User: A methionine on one of the target's helices sits among several binder side chains at this site. The target is the Activator of Hsp90 ATPase homologue 1/2-like C-terminal domain-containing protein from Streptomycetaceae.

Target sequence: MGVREIYGCFMVREPLVEVSVVIAAPTEAVWHALVDPDTRAMWWSYLDLDARVNGRLSERWSGADGEARLTTGRVETLDPCRLLRFTWADDDWAVSTTVTIELTRARPGTQLRVRETGWSRLPDAASLAAAHRDGWGTHVEDLRRFAEATGGPR

Starting 88-residue minibinder: MPTREELAKMSEEELFEVAKESVRKAKEEGEKGYGVILSRRPRGVPVSEMTPEAKEAFELVFQINIVLHDRKISYSPFIEEIREVIEE

How are the two arranged?

Reply: The structures are computed rather than measured, as is every verdict on whether a substitution strengthens, weakens or maintains binding. The binder's helix 3 lies against that methionine, target Met42, and along the target helix bearing Asp142, Arg145 and Phe146. Helix 4 meets target Ala41, Met42 and Tyr46, while a binder loop reaches toward target Trp61.

User: What does p.Arg83Ser do?

Reply: Binder Arg83, in helix 4, rests against target Tyr46. Predicted binding is about the same, so the starting design remains the current lead. Serine only grazes the tyrosine, which suggests that this packing contributes little.

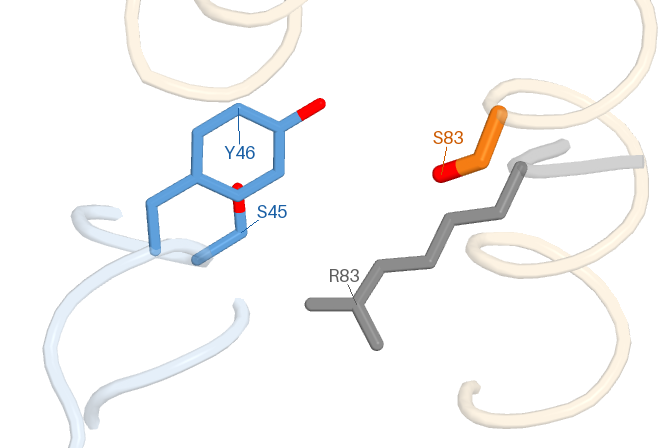
The p.Arg83Ser site, with the old side chain gray, the new one orange, and target Ser45 and Tyr46 blue. In every panel, a dashed line is a polar contact in that particular model; the discussion ignores those that don't recur across predictions.

User: And p.Leu68Trp?

Reply: Binder Leu68, in helix 3, just brushes target Met42. Predicted affinity falls sharply. The candidate has no reliable pose, so contacts cannot explain the loss, though the bulky ring may be hard to accommodate.

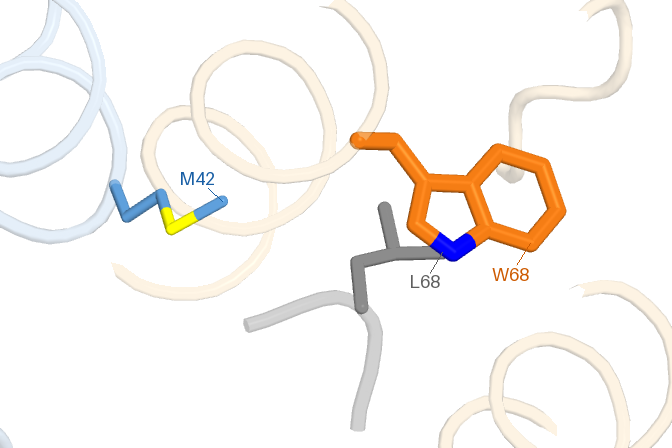
The p.Leu68Trp candidate laid onto the earlier pose, beside target Met42.

User: What about p.Phe58His/p.Glu59Trp?

Reply: In binder helix 3, Phe58 grazes target Asp142, and Glu59 forms a salt bridge with target Arg145. The modelled interface deteriorates greatly. Histidine hydrogen-bonds to the aspartate and tryptophan lies against the arginine, but the pose shifts and binder Arg40 loses its bridge to target Asp142. The lost charge pairs probably outweigh the gains.

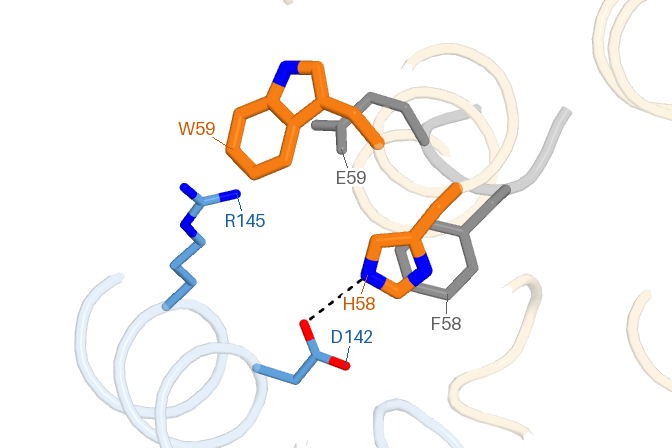
The p.Phe58His/p.Glu59Trp substitutions with target Asp142 and Arg145.

User: How does p.Arg41His fare?

Reply: Arg41, in the binder loop, scarcely reaches target Gly135. Predicted binding is much stronger, and this candidate becomes the current lead. Histidine nestles against target Glu59, Trp61 and Trp88 and hydrogen-bonds to target Trp61, Thr71 and Asp90. Binder Arg43 also trades its salt bridge with target Glu59 for one with Asp92. A compact ring that can both donate and accept hydrogen bonds seems to suit this partly aromatic, partly polar pocket.

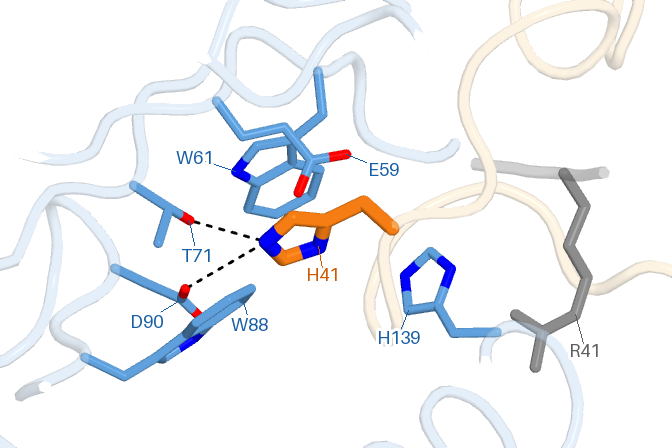
The p.Arg41His site with target Trp61, Thr71, Trp88 and Asp90, the old binder laid onto the new pose.

User: What follows from p.Leu38Tyr/p.Pro42Gln?

Reply: In the binder loop, Leu38 contacts target Tyr46, and Pro42 sits against target Trp88, His132 and Gly135. The pair is expected to reduce affinity greatly. Tyrosine keeps leucine's contact, but glutamine loses proline's packing and the pose moves. Proline's rigidity may help seat binder His41, though neither substitution is tested alone.

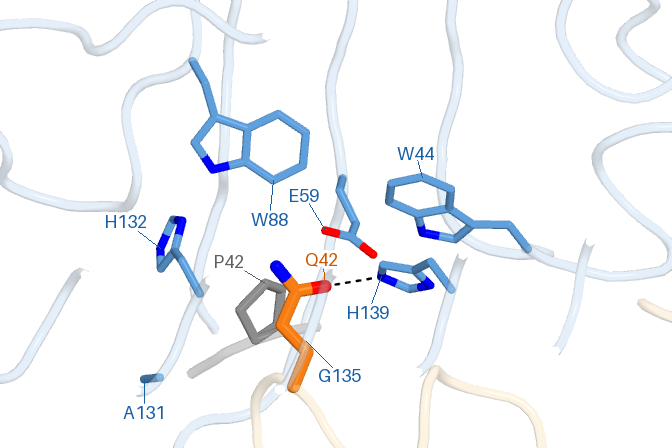
The p.Pro42Gln site with target Trp88, His132 and Gly135.

User: And p.Arg40Met/p.Asn65Tyr?

Reply: The binder loop's Arg40 touches target Thr138, pairs with Asp142 and bonds through its backbone to His139. Binder Asn65, in helix 3, hydrogen-bonds to the backbone of target Met42. Predicted binding is far weaker. No dependable pose emerges, so the loss of these polar side chains is only a possible cause.

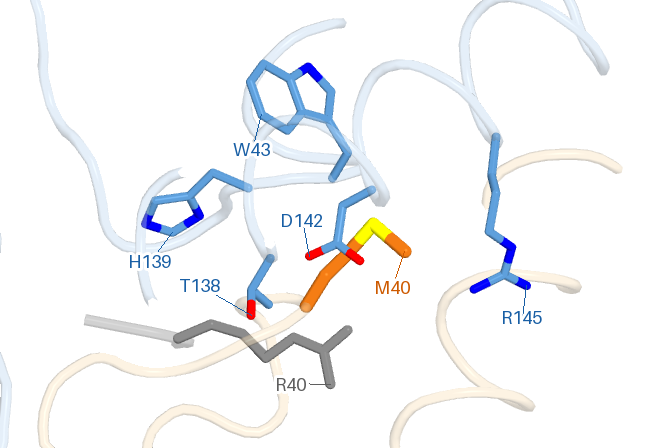
The p.Arg40Met site laid onto the earlier pose, with target Thr138, His139 and Asp142.

User: What happens with p.His41Ser/p.His69Asn?

Reply: Binder His41 fills its pocket, while His69 in helix 3 contacts target Met42, Phe146 and Thr150. Predicted affinity falls steeply. Asparagine retains those neighbors, whereas serine keeps only the packing against target Trp61. That points toward position 41, without isolating it.

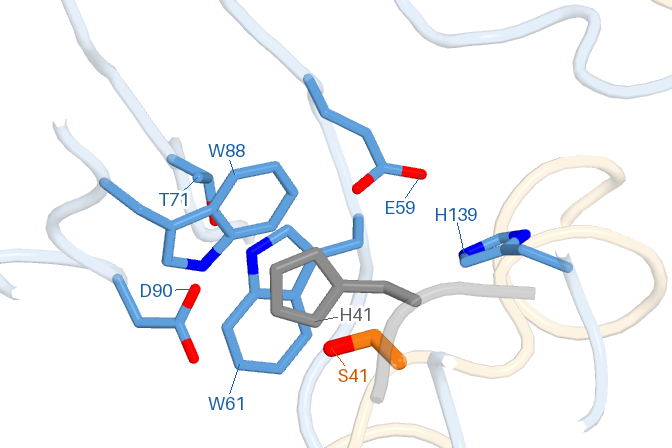
The p.His41Ser site with target Trp61, Thr71, Trp88 and Asp90.

User: How about p.Pro42Leu/p.Arg43Phe?

Reply: Binder Pro42 lies against target Trp88, and binder Arg43 bridges to target Asp90 and Asp92. The modelled interface deteriorates severely. In a shifted pose, leucine meets target His139 and phenylalanine meets His132, while binder His41 loses pocket contacts. Phenylalanine cannot pair with acids, and the loop probably sits less well too.

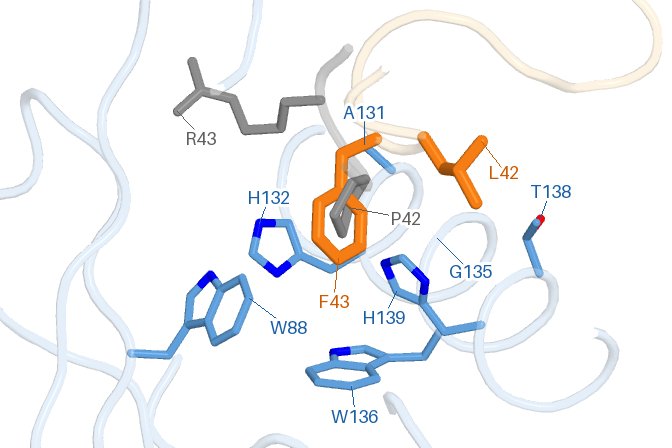
The p.Pro42Leu/p.Arg43Phe substitutions with target Trp88, His132 and His139.

User: What does p.Ser39Pro do?

Reply: In the current lead's loop, Ser39 touches target Tyr46 and hydrogen-bonds to target Glu59. Predicted binding is much weaker. Proline makes no lasting target contact, plausibly because it lacks a hydrogen-bond donor and restricts the backbone.

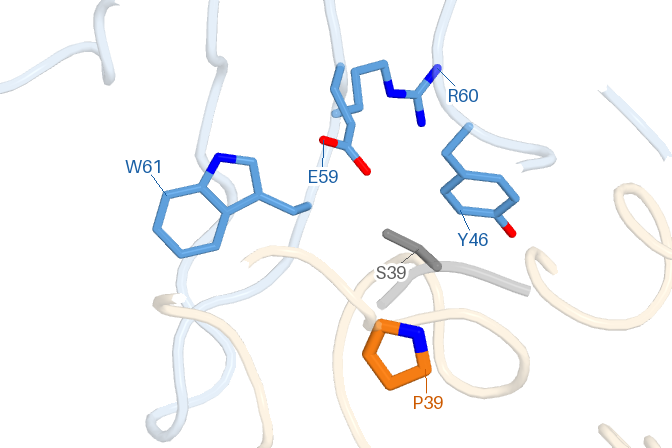
The p.Ser39Pro site with target Tyr46 and Glu59.

User: And p.Phe58Val/p.Glu59Arg?

Reply: Binder Phe58 skims target Asp142, and binder Glu59 pairs with target Arg145. This candidate is expected to reduce affinity sharply. It yields no trustworthy pose to inspect, but replacing an acid with arginine beside another arginine could turn attraction into repulsion.

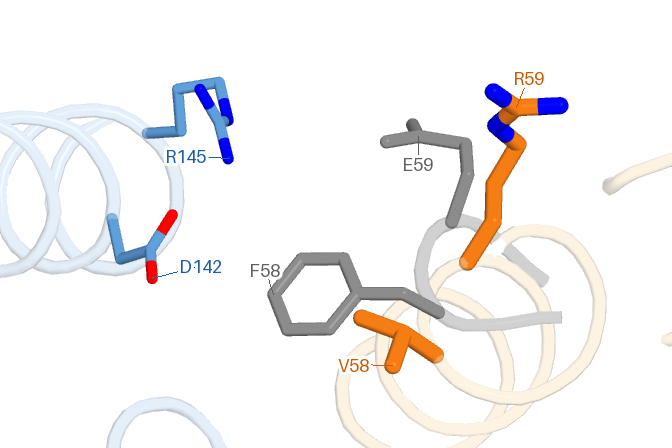
The p.Phe58Val/p.Glu59Arg substitutions with target Asp142 and Arg145.

User: What about p.His41Ile/p.Phe58His?

Reply: Binder His41 bonds to target Trp61, Thr71 and Asp90, while binder Phe58 hardly meets target Asp142. Predicted affinity falls a long way. The new histidine bonds to Asp142, but the pose shifts and isoleucine lies against target His139 instead of the pocket, whose polar groups it presumably cannot satisfy.

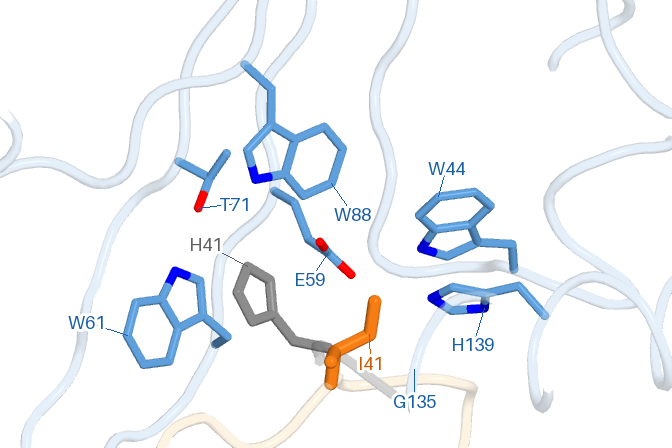
The p.His41Ile site with target Trp61, Trp88 and His139.

User: How does p.His41Phe/p.Pro42Gly fare?

Reply: Binder His41 and Pro42 both rest against target Trp88 and its neighbors. Predicted binding is far weaker. Phenylalanine merely brushes target Gly135, and glycine holds no steady contact. Lost hydrogen bonds and a floppier loop may both contribute.

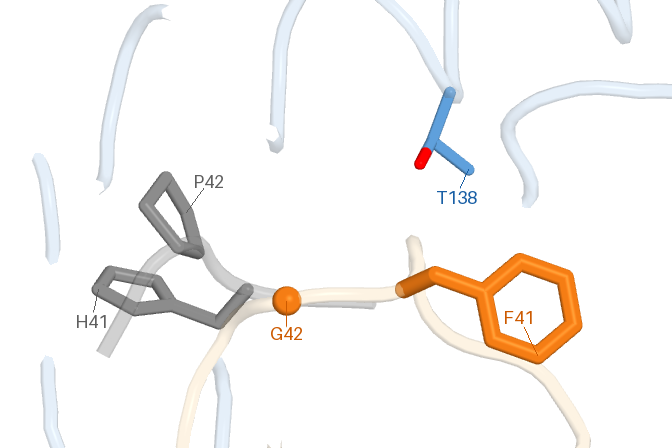
The p.His41Phe/p.Pro42Gly substitutions near target Thr138, the old binder laid onto the new pose.

User: And p.His41Phe/p.Asn65Met?

Reply: Binder His41 bonds within the pocket, and binder Asn65 to the backbone of target Met42. The modelled interface deteriorates greatly. The new methionine touches Met42 without that bond, and phenylalanine settles against target Gly135 as the pose moves. Both phenylalanine candidates miss the pocket, suggesting that an aromatic ring alone is insufficient.

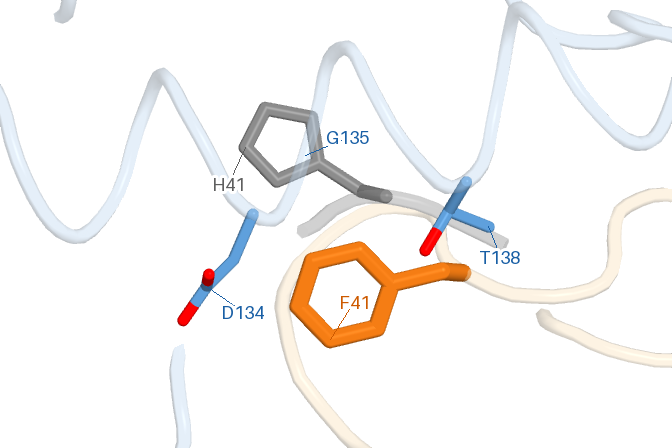
The p.His41Phe site with target Asp134, Gly135 and Thr138, the old binder laid onto the new pose.

User: What happens with p.Tyr75Ile?

Reply: Binder Tyr75, in helix 4, covers target Asp38, Ala41 and Met42. Predicted affinity is essentially unchanged, and the substitution is not carried forward. Isoleucine still contacts the alanine and methionine, so the tyrosine ring appears dispensable.

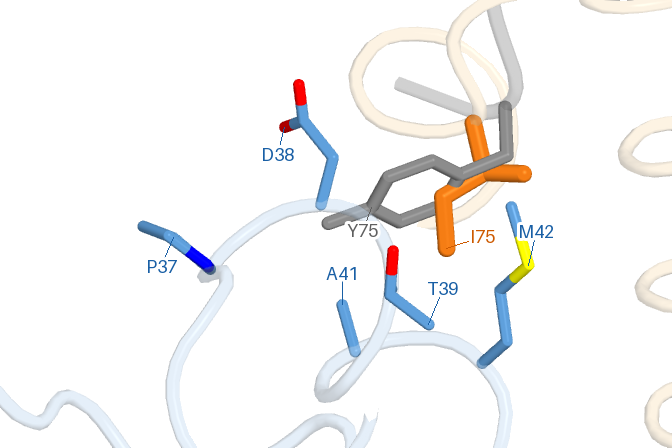
The p.Tyr75Ile site with target Asp38, Ala41 and Met42.

User: How about p.Arg40Tyr/p.Tyr75Glu?

Reply: Binder Arg40 pairs with target Asp142, and binder Tyr75 lies against target Asp38. Predicted binding is weaker. The new tyrosine touches target Thr138 but forms no salt bridge, and glutamate brings a negative charge close to Asp38. Either change could account for the loss.

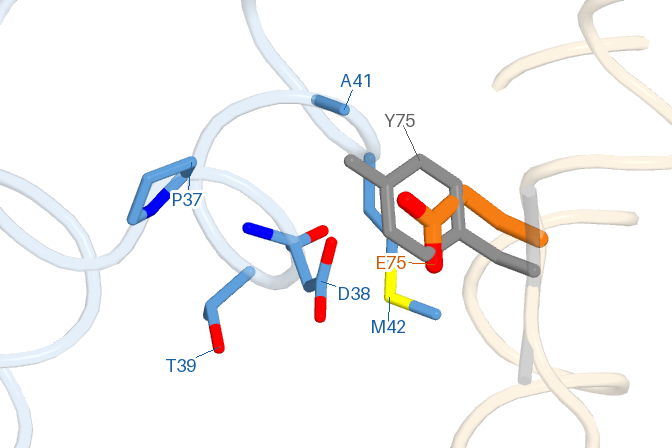
The p.Tyr75Glu site with target Asp38, Ala41 and Met42.

User: And p.Arg40Pro/p.Tyr75Lys?

Reply: The same binder residues are replaced, facing target Asp142 and Asp38 respectively. Predicted affinity falls sharply. Proline keeps the backbone bond to target His139 but not the salt bridge, and lysine touches only target Ala41 and Met42. Binder His41 also loses its bond to target Asp90, so a disturbed loop may be involved.

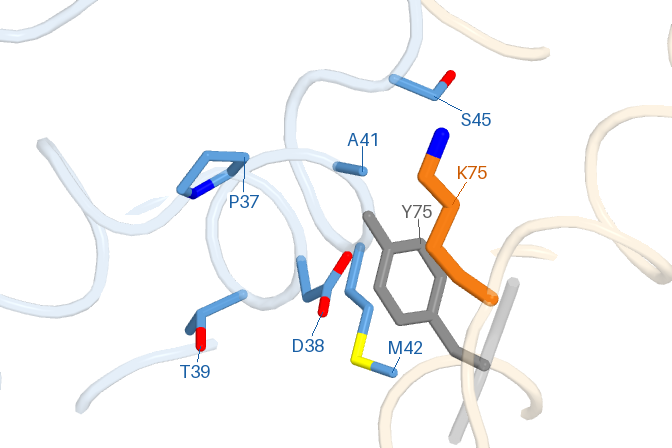
The p.Tyr75Lys site with target Asp38, Ala41 and Met42.

User: What does p.Tyr75Ser/p.Ile79Asn do?

Reply: In binder helix 4, Tyr75 rests on target Asp38, Ala41 and Met42, while Ile79 grazes target Ser45. The modelled interface improves, making this the current lead. Serine hydrogen-bonds to the side chain and backbone of target Asp38, which binder Ser74 now engages too. Asparagine bonds to the backbone of target Ala41. Small polar groups seem to suit this helix, although the credit belongs to the pair.

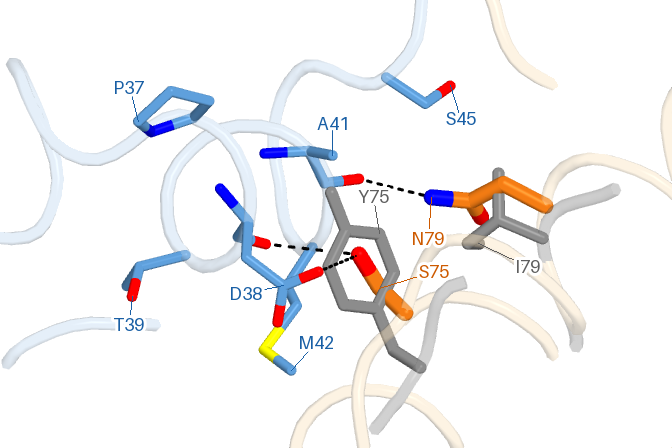
The p.Tyr75Ser/p.Ile79Asn substitutions with target Asp38, Ala41, Met42 and Ser45.

User: What about p.Arg40Pro/p.Gly44Thr?

Reply: In the binder loop, Arg40 holds target Thr138, His139 and Asp142, and Gly44 skims target Trp61, Ser62 and Gly63. The pair is expected to reduce affinity. Threonine bonds to the backbone of target Ser62, but proline hardly reaches His139 and binder His41 loses pocket contacts. The added bond apparently cannot compensate.

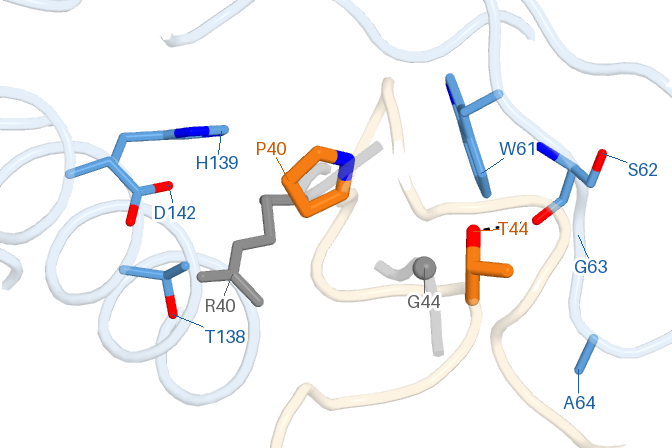
The p.Arg40Pro/p.Gly44Thr substitutions with target Ser62, His139 and Asp142.

User: Which candidate ranks highest overall?

Reply: The one carrying p.Arg41His/p.Tyr75Ser/p.Ile79Asn. Its predicted binding is much stronger than the starting design's, and its interface is modelled with confidence.

Its sequence: MPTREELAKMSEEELFEVAKESVRKAKEEGEKGYGVILSRHPRGVPVSEMTPEAKEAFELVFQINIVLHDRKISSSPFNEEIREVIEE

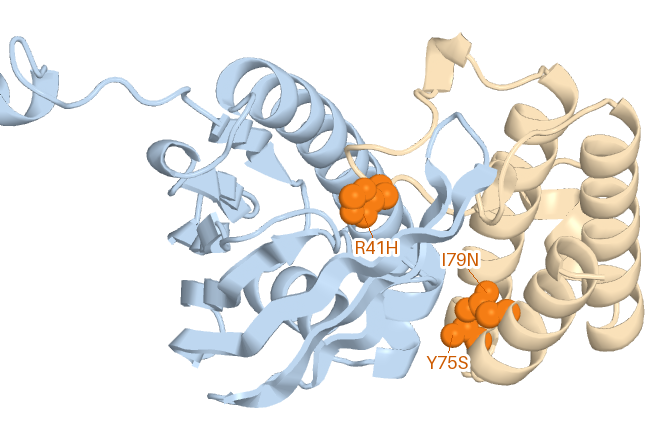
The whole complex, target pale blue and binder pale orange, with the side chains of p.Arg41His/p.Tyr75Ser/p.Ile79Asn as orange spheres.

User: What does this target want from a binder?

Reply: The predictions most clearly favor histidine at binder position 41, combining ring packing with hydrogen bonds among target Trp61, Thr71, Trp88 and Asp90. Around it they favor keeping binder Ser39 and Pro42, with Arg40 and Arg43 facing the target's aspartates.

In helix 3, the favored design pairs binder Glu59 with target Arg145 and bonds binder Asn65 to the backbone of target Met42, while binder Phe62, Ile66 and His69 cover the patch around target Phe146. Support for these comes from contacts or combined substitutions, so their individual weights are uncertain. In helix 4, the predictions favor small polar Ser75 and Asn79 together, and tolerate serine at 83.

They disfavor proline at binder position 39, tryptophan at 68, and combinations that remove salt bridges, bring like charges together or pull histidine from its pocket.